# Mutating an antibody Fv against a BrnT family toxin

A lone tryptophan, set in a β-strand, is the landmark of this site on the target, a BrnT family toxin. The site also includes a leucine-rich strand, several acidic residues and the end of the toxin's chain.

Target sequence: MAFGDRIFEDDDHLLIPSIREVDGEERFKVVGIVEEKLFTGVFVWRGDLPRFISVRRSNKGEERTYRTAG

Starting antibody Fv: VH: EVQLVESGGDLVKPGGSLKLSCAASGFTFSTMAMSWVRQTPDKRLEWVATIWNDGSFKYYPDTVKGRFTISRDNAKNTLYLQMSSLKSEDTAMYYCTRRSIRLGKGGYAFDYWGQGTSVTVSS VL: NIMMTQSPSSLAVSAGEKVTMNCKSSQSLYQSFFGKNFLAWYQQKPGQSPKLLIYWASTRYSGVPDRFTGSGSGTDFTLTISSVQTEDLAVYYCHQNSNFTVDTFGGGTKLEIK

In silico complex, binder last:
Amino acid sequence: MAFGDRIFEDDDHLLIPSIREVDGEERFKVVGIVEEKLFTGVFVWRGDLPRFISVRRSNKGEERTYRTAG
Amino acid sequence: EVQLVESGGDLVKPGGSLKLSCAASGFTFSTMAMSWVRQTPDKRLEWVATIWNDGSFKYYPDTVKGRFTISRDNAKNTLYLQMSSLKSEDTAMYYCTRRSIRLGKGGYAFDYWGQGTSVTVSS
Amino acid sequence: NIMMTQSPSSLAVSAGEKVTMNCKSSQSLYQSFFGKNFLAWYQQKPGQSPKLLIYWASTRYSGVPDRFTGSGSGTDFTLTISSVQTEDLAVYYCHQNSNFTVDTFGGGTKLEIK
């Protein structure tokens, strides 16, 4: 299991479209807590599975959104 | 409580333009994706636009692409729909809707709807 | 585009009866990574805007009475009202959002109370 898959295990995770690359693929961000820390994974769908491009600690804007999105 | 209040609906002639507004309150507007959904006189529902929370992505069905522009002003808690090249088929009640980006709390469904604003396109 | 078809277009029942209405999609709404079908149901009472009843095919939205049950999977979905109340007079719509960017509604099922 990729580390990014664990972000989806947060029942309160956010799923947000990300900026498309020049290759035309739709990208998504998943924002959620793993081991008491907030992470952002940037991924594309490959079939039914996420393929992560990057996984990083969430920035301040993502933290604000995670805290306040309804 | 969440409130969404649409305004700006009117009677316009074919080829005309109109700008709808939706005032949002009772939630942190800037964190939520927002959409417009219309209900035609035959009572069918049709999605017409979505804008993501920071305004970075906008999506439209082919029926309105190129004619409608969704926008938001997060400082004013207001959603907009600029409509141009209006056709009789655009006659509908236009609803402002909210979508949570928290997948597990509503499955990306439309969890709040305004009362609607009526647009009639007629000669 | 995913097409959504609802049946019947209308029906009438007496209060207290069980009601079943159907929604079919032209493509599967199941997303195997989440293990969920991205299908929602809405109720629109006369003179009101729609309100969310069910998401993920079978999860009741907050405040929705337990007489409303969503079921089904893949392309075939059902909304059941176990004991219809007079206030359930409405049009019911199904809605898919399985790709997160495009939304499609069924044509609606009108429920009348005899």

Every structure and effect here comes from a model's prediction of the interface, with no experimental confirmation. Antibody residues are marked heavy or light, and unmarked residues belong to the target. Numbering is sequential along each chain and follows no antibody scheme. Each design is made from, and compared with, the best so far, called the baseline.

1. What does heavy R102W do in CDR-H3? It is predicted to weaken binding greatly. The arginine hydrogen-bonds to the backbone of D12, Y66 and A69 and rests against D12 and L14. With tryptophan, the model cannot place the antibody reliably. A rigid ring with one hydrogen-bond donor probably cannot bridge the groups that arginine reaches.

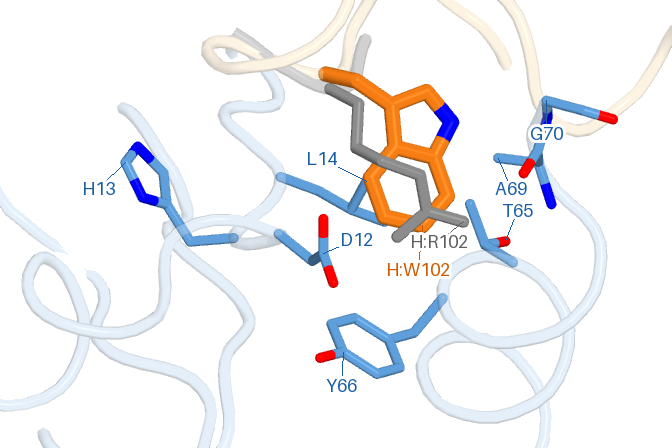
Heavy R102W near D12, L14, Y66 and A69, with the old side chain gray, the new one orange and target residues blue. Here and below, any dashes link polar atoms that lie close in one sampled model; some don't hold up in repeat predictions, and the text doesn't count them.

2. How does heavy Y108W, further along CDR-H3, fare? Predicted binding is about the same, so the baseline stays. The tyrosine lies against L15, and tryptophan keeps that contact while also reaching P17. There seems to be room for a larger ring, but little reward for it.

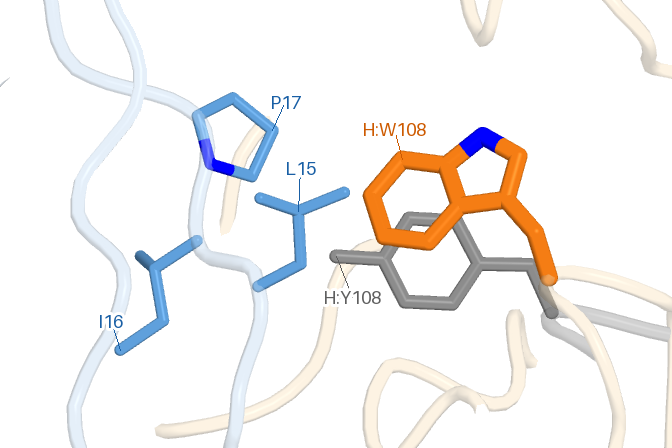
Heavy Y108W beside L15, I16 and P17.

3. What follows from light F33R in CDR-L1? By the model, this design is far less likely to bind. The phenylalanine nestles among D5, F8, W45, L49 and P50, whereas the arginine variant yields no dependable complex. Despite the aspartate, this patch is mostly nonpolar and probably a poor home for a charge.

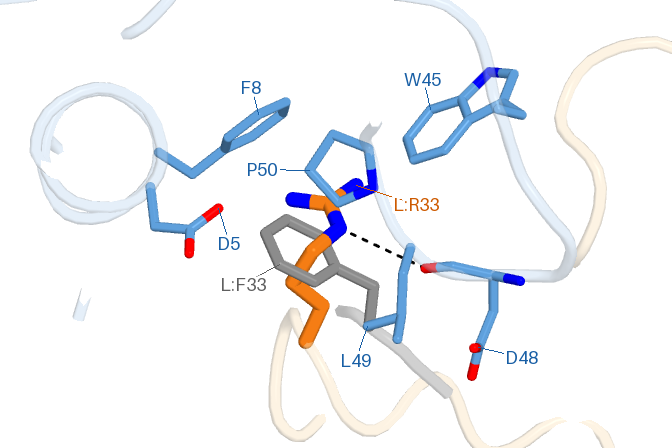
Light F33R among D5, F8, W45, L49 and P50.

4. What is the effect of heavy I101D in CDR-H3? The mutation is predicted to weaken binding sharply. In the baseline, this residue's backbone hydrogen-bonds to the backbone of L15, but with aspartate the docking becomes uncertain. Aspartate has the same backbone groups, so the likely trouble is its charged side chain beside a hydrophobic strand.

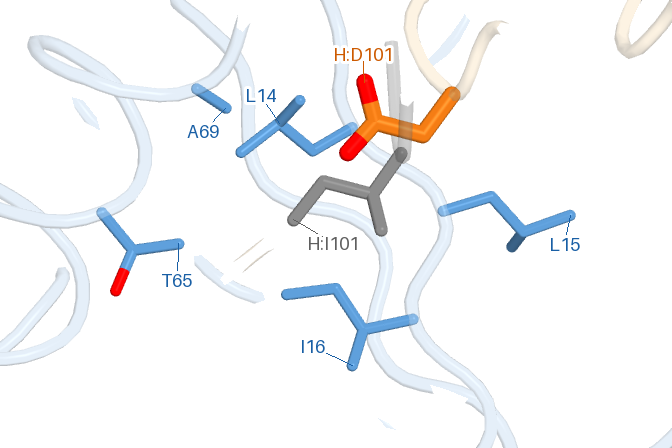
Heavy I101D with L14, L15, I16, T65 and A69.

5. How does a small polar residue do in CDR-L1, as light F33S? It too is predicted to weaken binding greatly. The ring that meets F8, W45 and their neighbours is gone, and no trustworthy arrangement emerges. Since serine and arginine both fare badly, lost aromatic packing is a likelier common cause than charge.

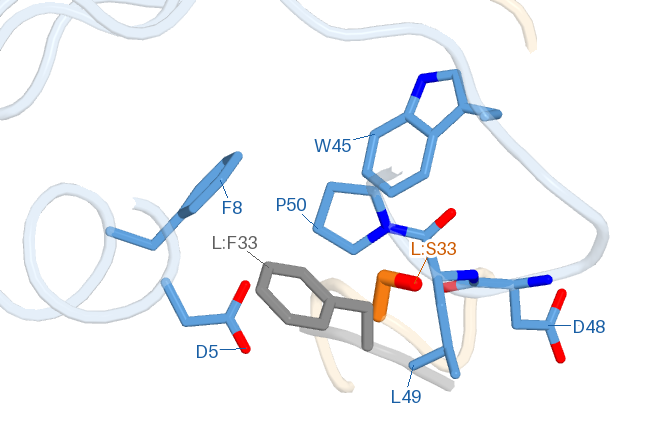
Light F33S laid onto the earlier design's pose, with D5, F8, W45, L49 and P50.

6. What happens with heavy R102Y in CDR-H3? The model finds the design much less likely to bind. Where arginine ties together D12, Y66 and A69, tyrosine leaves the complex unresolved. As with tryptophan, the ring presumably lacks the flexibility, positive charge and multiple donors that suit backbone carbonyls.

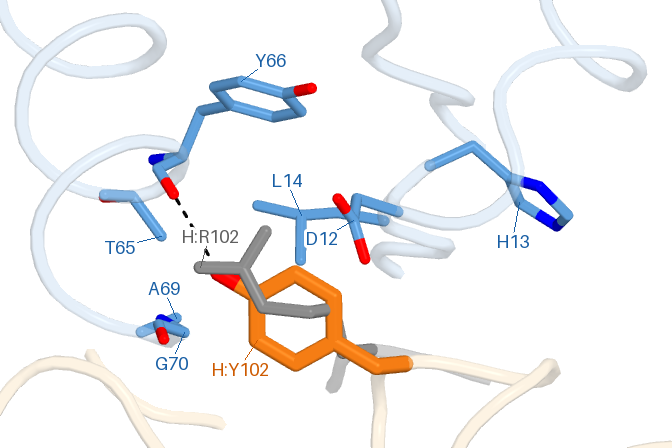
Heavy R102Y near D12, L14, Y66 and A69.

7. What do heavy S100N and heavy L103I do together in CDR-H3? They leave predicted binding essentially unchanged, and neither is kept. Heavy S100 only grazes G70, and the asparagine likewise grazes A69 and G70. At heavy position 103, contact moves from L15 to H13. Some packing appears elsewhere, including heavy K105 against G70, but these conservative swaps bring no net benefit.

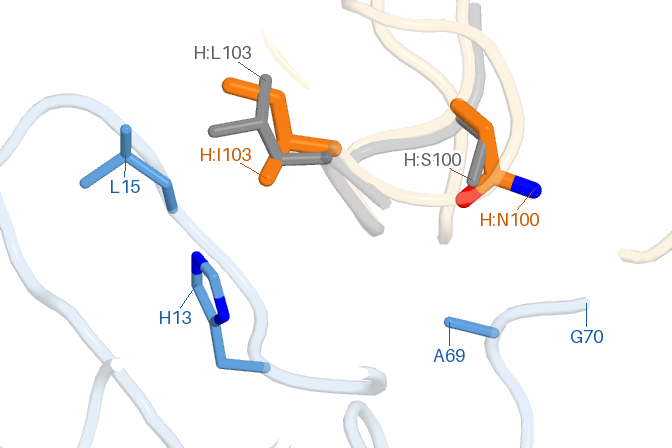
Heavy S100N and heavy L103I with H13, L15, A69 and G70.

8. What comes of adding a hydroxyl in CDR-L1, through light F34Y? It is predicted to strengthen binding greatly, and this design becomes the baseline. The ring still meets F8 and W45, but now also lies against H13 and L15 and hydrogen-bonds to H13. Tyrosine seems to suit a nonpolar patch with a polar partner at its edge. Among other adjustments, light S32 gains a backbone hydrogen bond to D48 and heavy R102 settles against A69, while heavy T31 leaves T65.

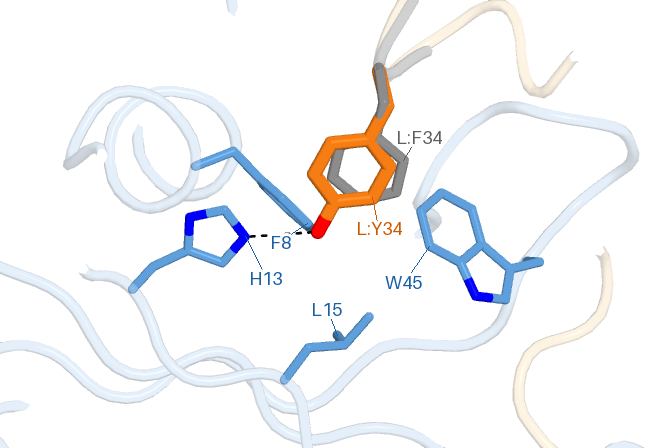
Light F34Y among F8, H13, L15 and W45.

9. How does heavy F57Y in CDR-H2 fare alongside light F34's successor being replaced, as light Y34G? The pair is predicted to weaken binding severely. Heavy Y57 keeps P17 and I19, loses S18 and adds a hydrogen bond to the I19 backbone. Light G34 gives up H13, L15 and W45 and only brushes F8. The antibody shifts, and heavy Y108 loses its hold on L15. Removing the light-chain ring is the likelier cause, though neither mutation is tested alone.

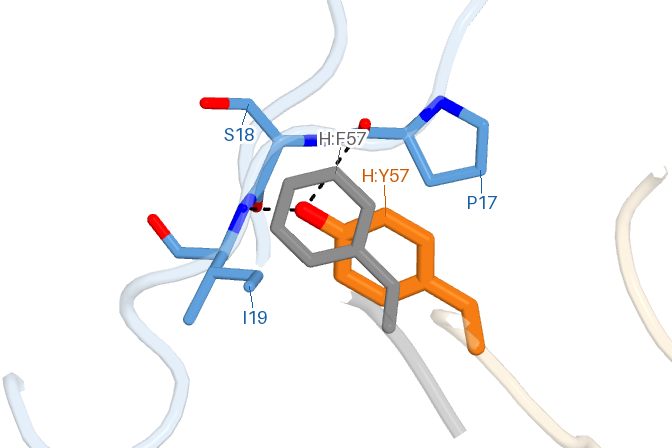
Heavy F57Y beside P17, S18 and I19.

10. What about heavy N53Q in CDR-H2 with heavy R102K in CDR-H3? This design is less likely to bind, by the model. Heavy position 53 makes only glancing contact before and after. The lysine keeps the hydrogen bonds to the Y66 and A69 backbones but loses D12, and heavy S100 and heavy K105 let go of G70. Positive charge alone may not replace arginine's broad, forked tip, although the two mutations cannot be separated here.

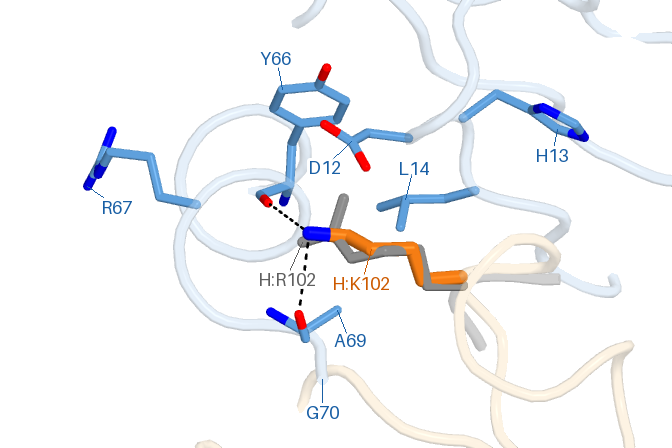
Heavy R102K near D12, L14, Y66, A69 and G70.

11. What does light Q31H do in CDR-L1? It is predicted to strengthen binding and joins light Y34 in the baseline. Both glutamine and histidine lie against W45 and D48, and histidine actually loses a hydrogen bond to the D48 backbone. The contacts do not explain the gain, though a flat ring may fit better beside W45.

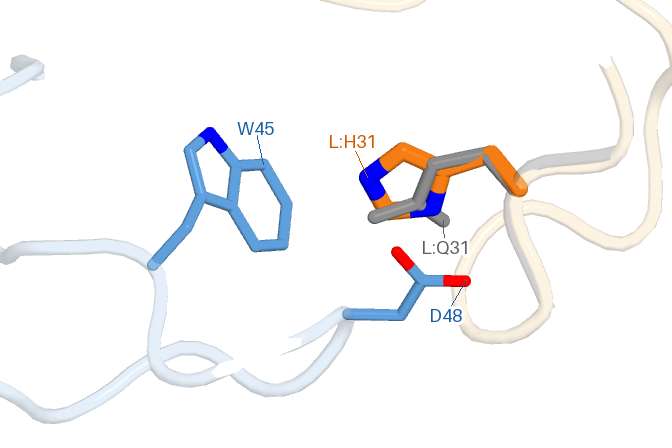
Light Q31H beside W45 and D48.

12. How do light F33W in CDR-L1 and light S98R in CDR-L3 fare together? The model rates this design more likely to bind, and both mutations enter the baseline. Tryptophan keeps the phenylalanine's contacts with D5, F8, W45 and P50 and adds L49, which the smaller ring no longer reaches in the preceding baseline. Light S98 has no lasting contact, whereas arginine forms a salt bridge with D48, and light S32 stops packing against that aspartate. The gain could come from the broader ring, the charge pair or both.

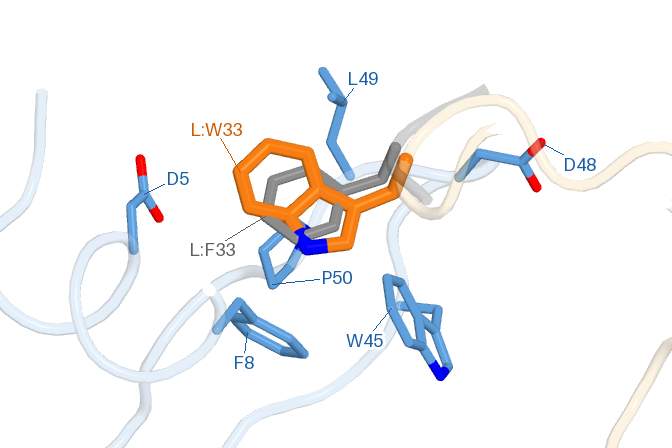
Light F33W among D5, F8, W45, D48, L49 and P50.

13. What is the result of heavy I101W in CDR-H3? Binding is predicted to weaken. Isoleucine fits against L14, I16 and A69 while its backbone pairs with L15. Tryptophan touches I16 and T65 and loses that pairing, and heavy S100 loses its hydrogen bond to G70. New packing by heavy M32 and heavy L103 does not make up the difference. The bulky ring probably pushes the loop out of register with the strand.

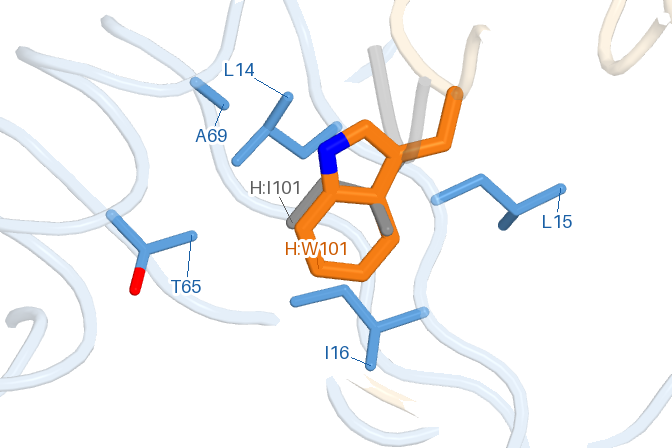
Heavy I101W with L14, L15, I16, T65 and A69.

14. What happens when CDR-L1 takes light H31N and light W33F? The design is less likely to bind, according to the model. Unlike histidine, asparagine misses W45 and scarcely reaches D48. Phenylalanine holds F8, W45 and P50 and picks up D48, but loses D5 and L49. Both side chains shrink, so thinner coverage of this patch is a plausible cause, with each one's share unknown.

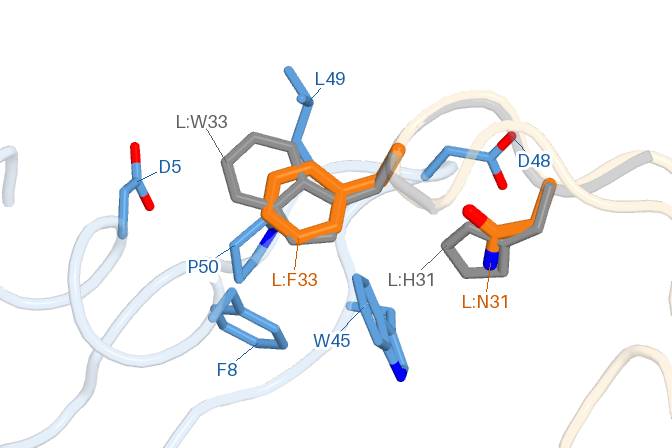
Light H31N and light W33F with D5, F8, W45, D48, L49 and P50.

15. How does heavy I101Y in CDR-H3 combine with light Y34Q in CDR-L1? Together they are predicted to weaken binding greatly. Heavy Y101 keeps the backbone bond to L15 and lies along L14 to P17, though it leaves A69. Light Q34 loses F8 and the hydrogen bond to H13, and merely skims H13, L15 and W45. Heavy F57 also parts from S18. As in design 9, suspicion falls on the missing light-chain ring, but the heavy mutation may contribute.

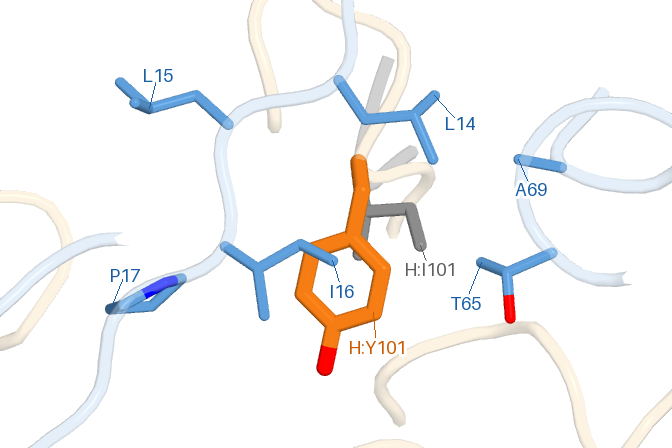
Heavy I101Y with L14, L15, I16, P17 and A69.

Design 12 is the best overall, carrying light Q31H, light F33W, light F34Y and light S98R with an unchanged heavy chain. By the model, it has a confident interface and is far more likely to bind than the starting antibody.

Final sequence: VH: EVQLVESGGDLVKPGGSLKLSCAASGFTFSTMAMSWVRQTPDKRLEWVATIWNDGSFKYYPDTVKGRFTISRDNAKNTLYLQMSSLKSEDTAMYYCTRRSIRLGKGGYAFDYWGQGTSVTVSS VL: NIMMTQSPSSLAVSAGEKVTMNCKSSQSLYHSWYGKNFLAWYQQKPGQSPKLLIYWASTRYSGVPDRFTGSGSGTDFTLTISSVQTEDLAVYYCHQNRNFTVDTFGGGTKLEIK

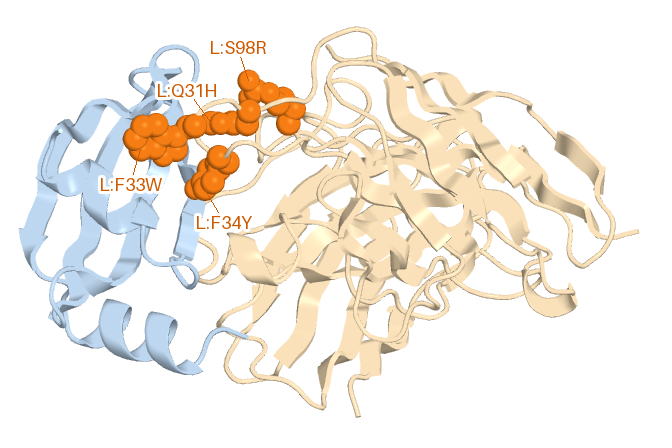
The whole final complex, with the target pale blue, the antibody pale orange and side chains that differ from the start as orange spheres.

Against this toxin, the predictions favor aromatic cover over F8 and W45. That means histidine at light 31, phenylalanine or tryptophan at light 33, and especially tyrosine at light 34, where it can hydrogen-bond to H13. Light W33 and light R98, which pairs with D48, are favored as a combination. Light F100 against L15, F28 and W45, and heavy W52 against P17, also line the interface but are never varied.

In CDR-H3, the predictions favor isoleucine at heavy 101, compact and nonpolar with its backbone paired to L15, and arginine at heavy 102, bridging the backbones of D12, Y66 and A69. Heavy 100, 103 and 108 tolerate the conservative swaps tried. The model argues against aromatic rings at heavy 102, negative charge or great bulk at heavy 101, and arginine or serine at light 33. On the evidence of paired mutations, it also disfavors lysine at heavy 102 and removing the ring at light 34.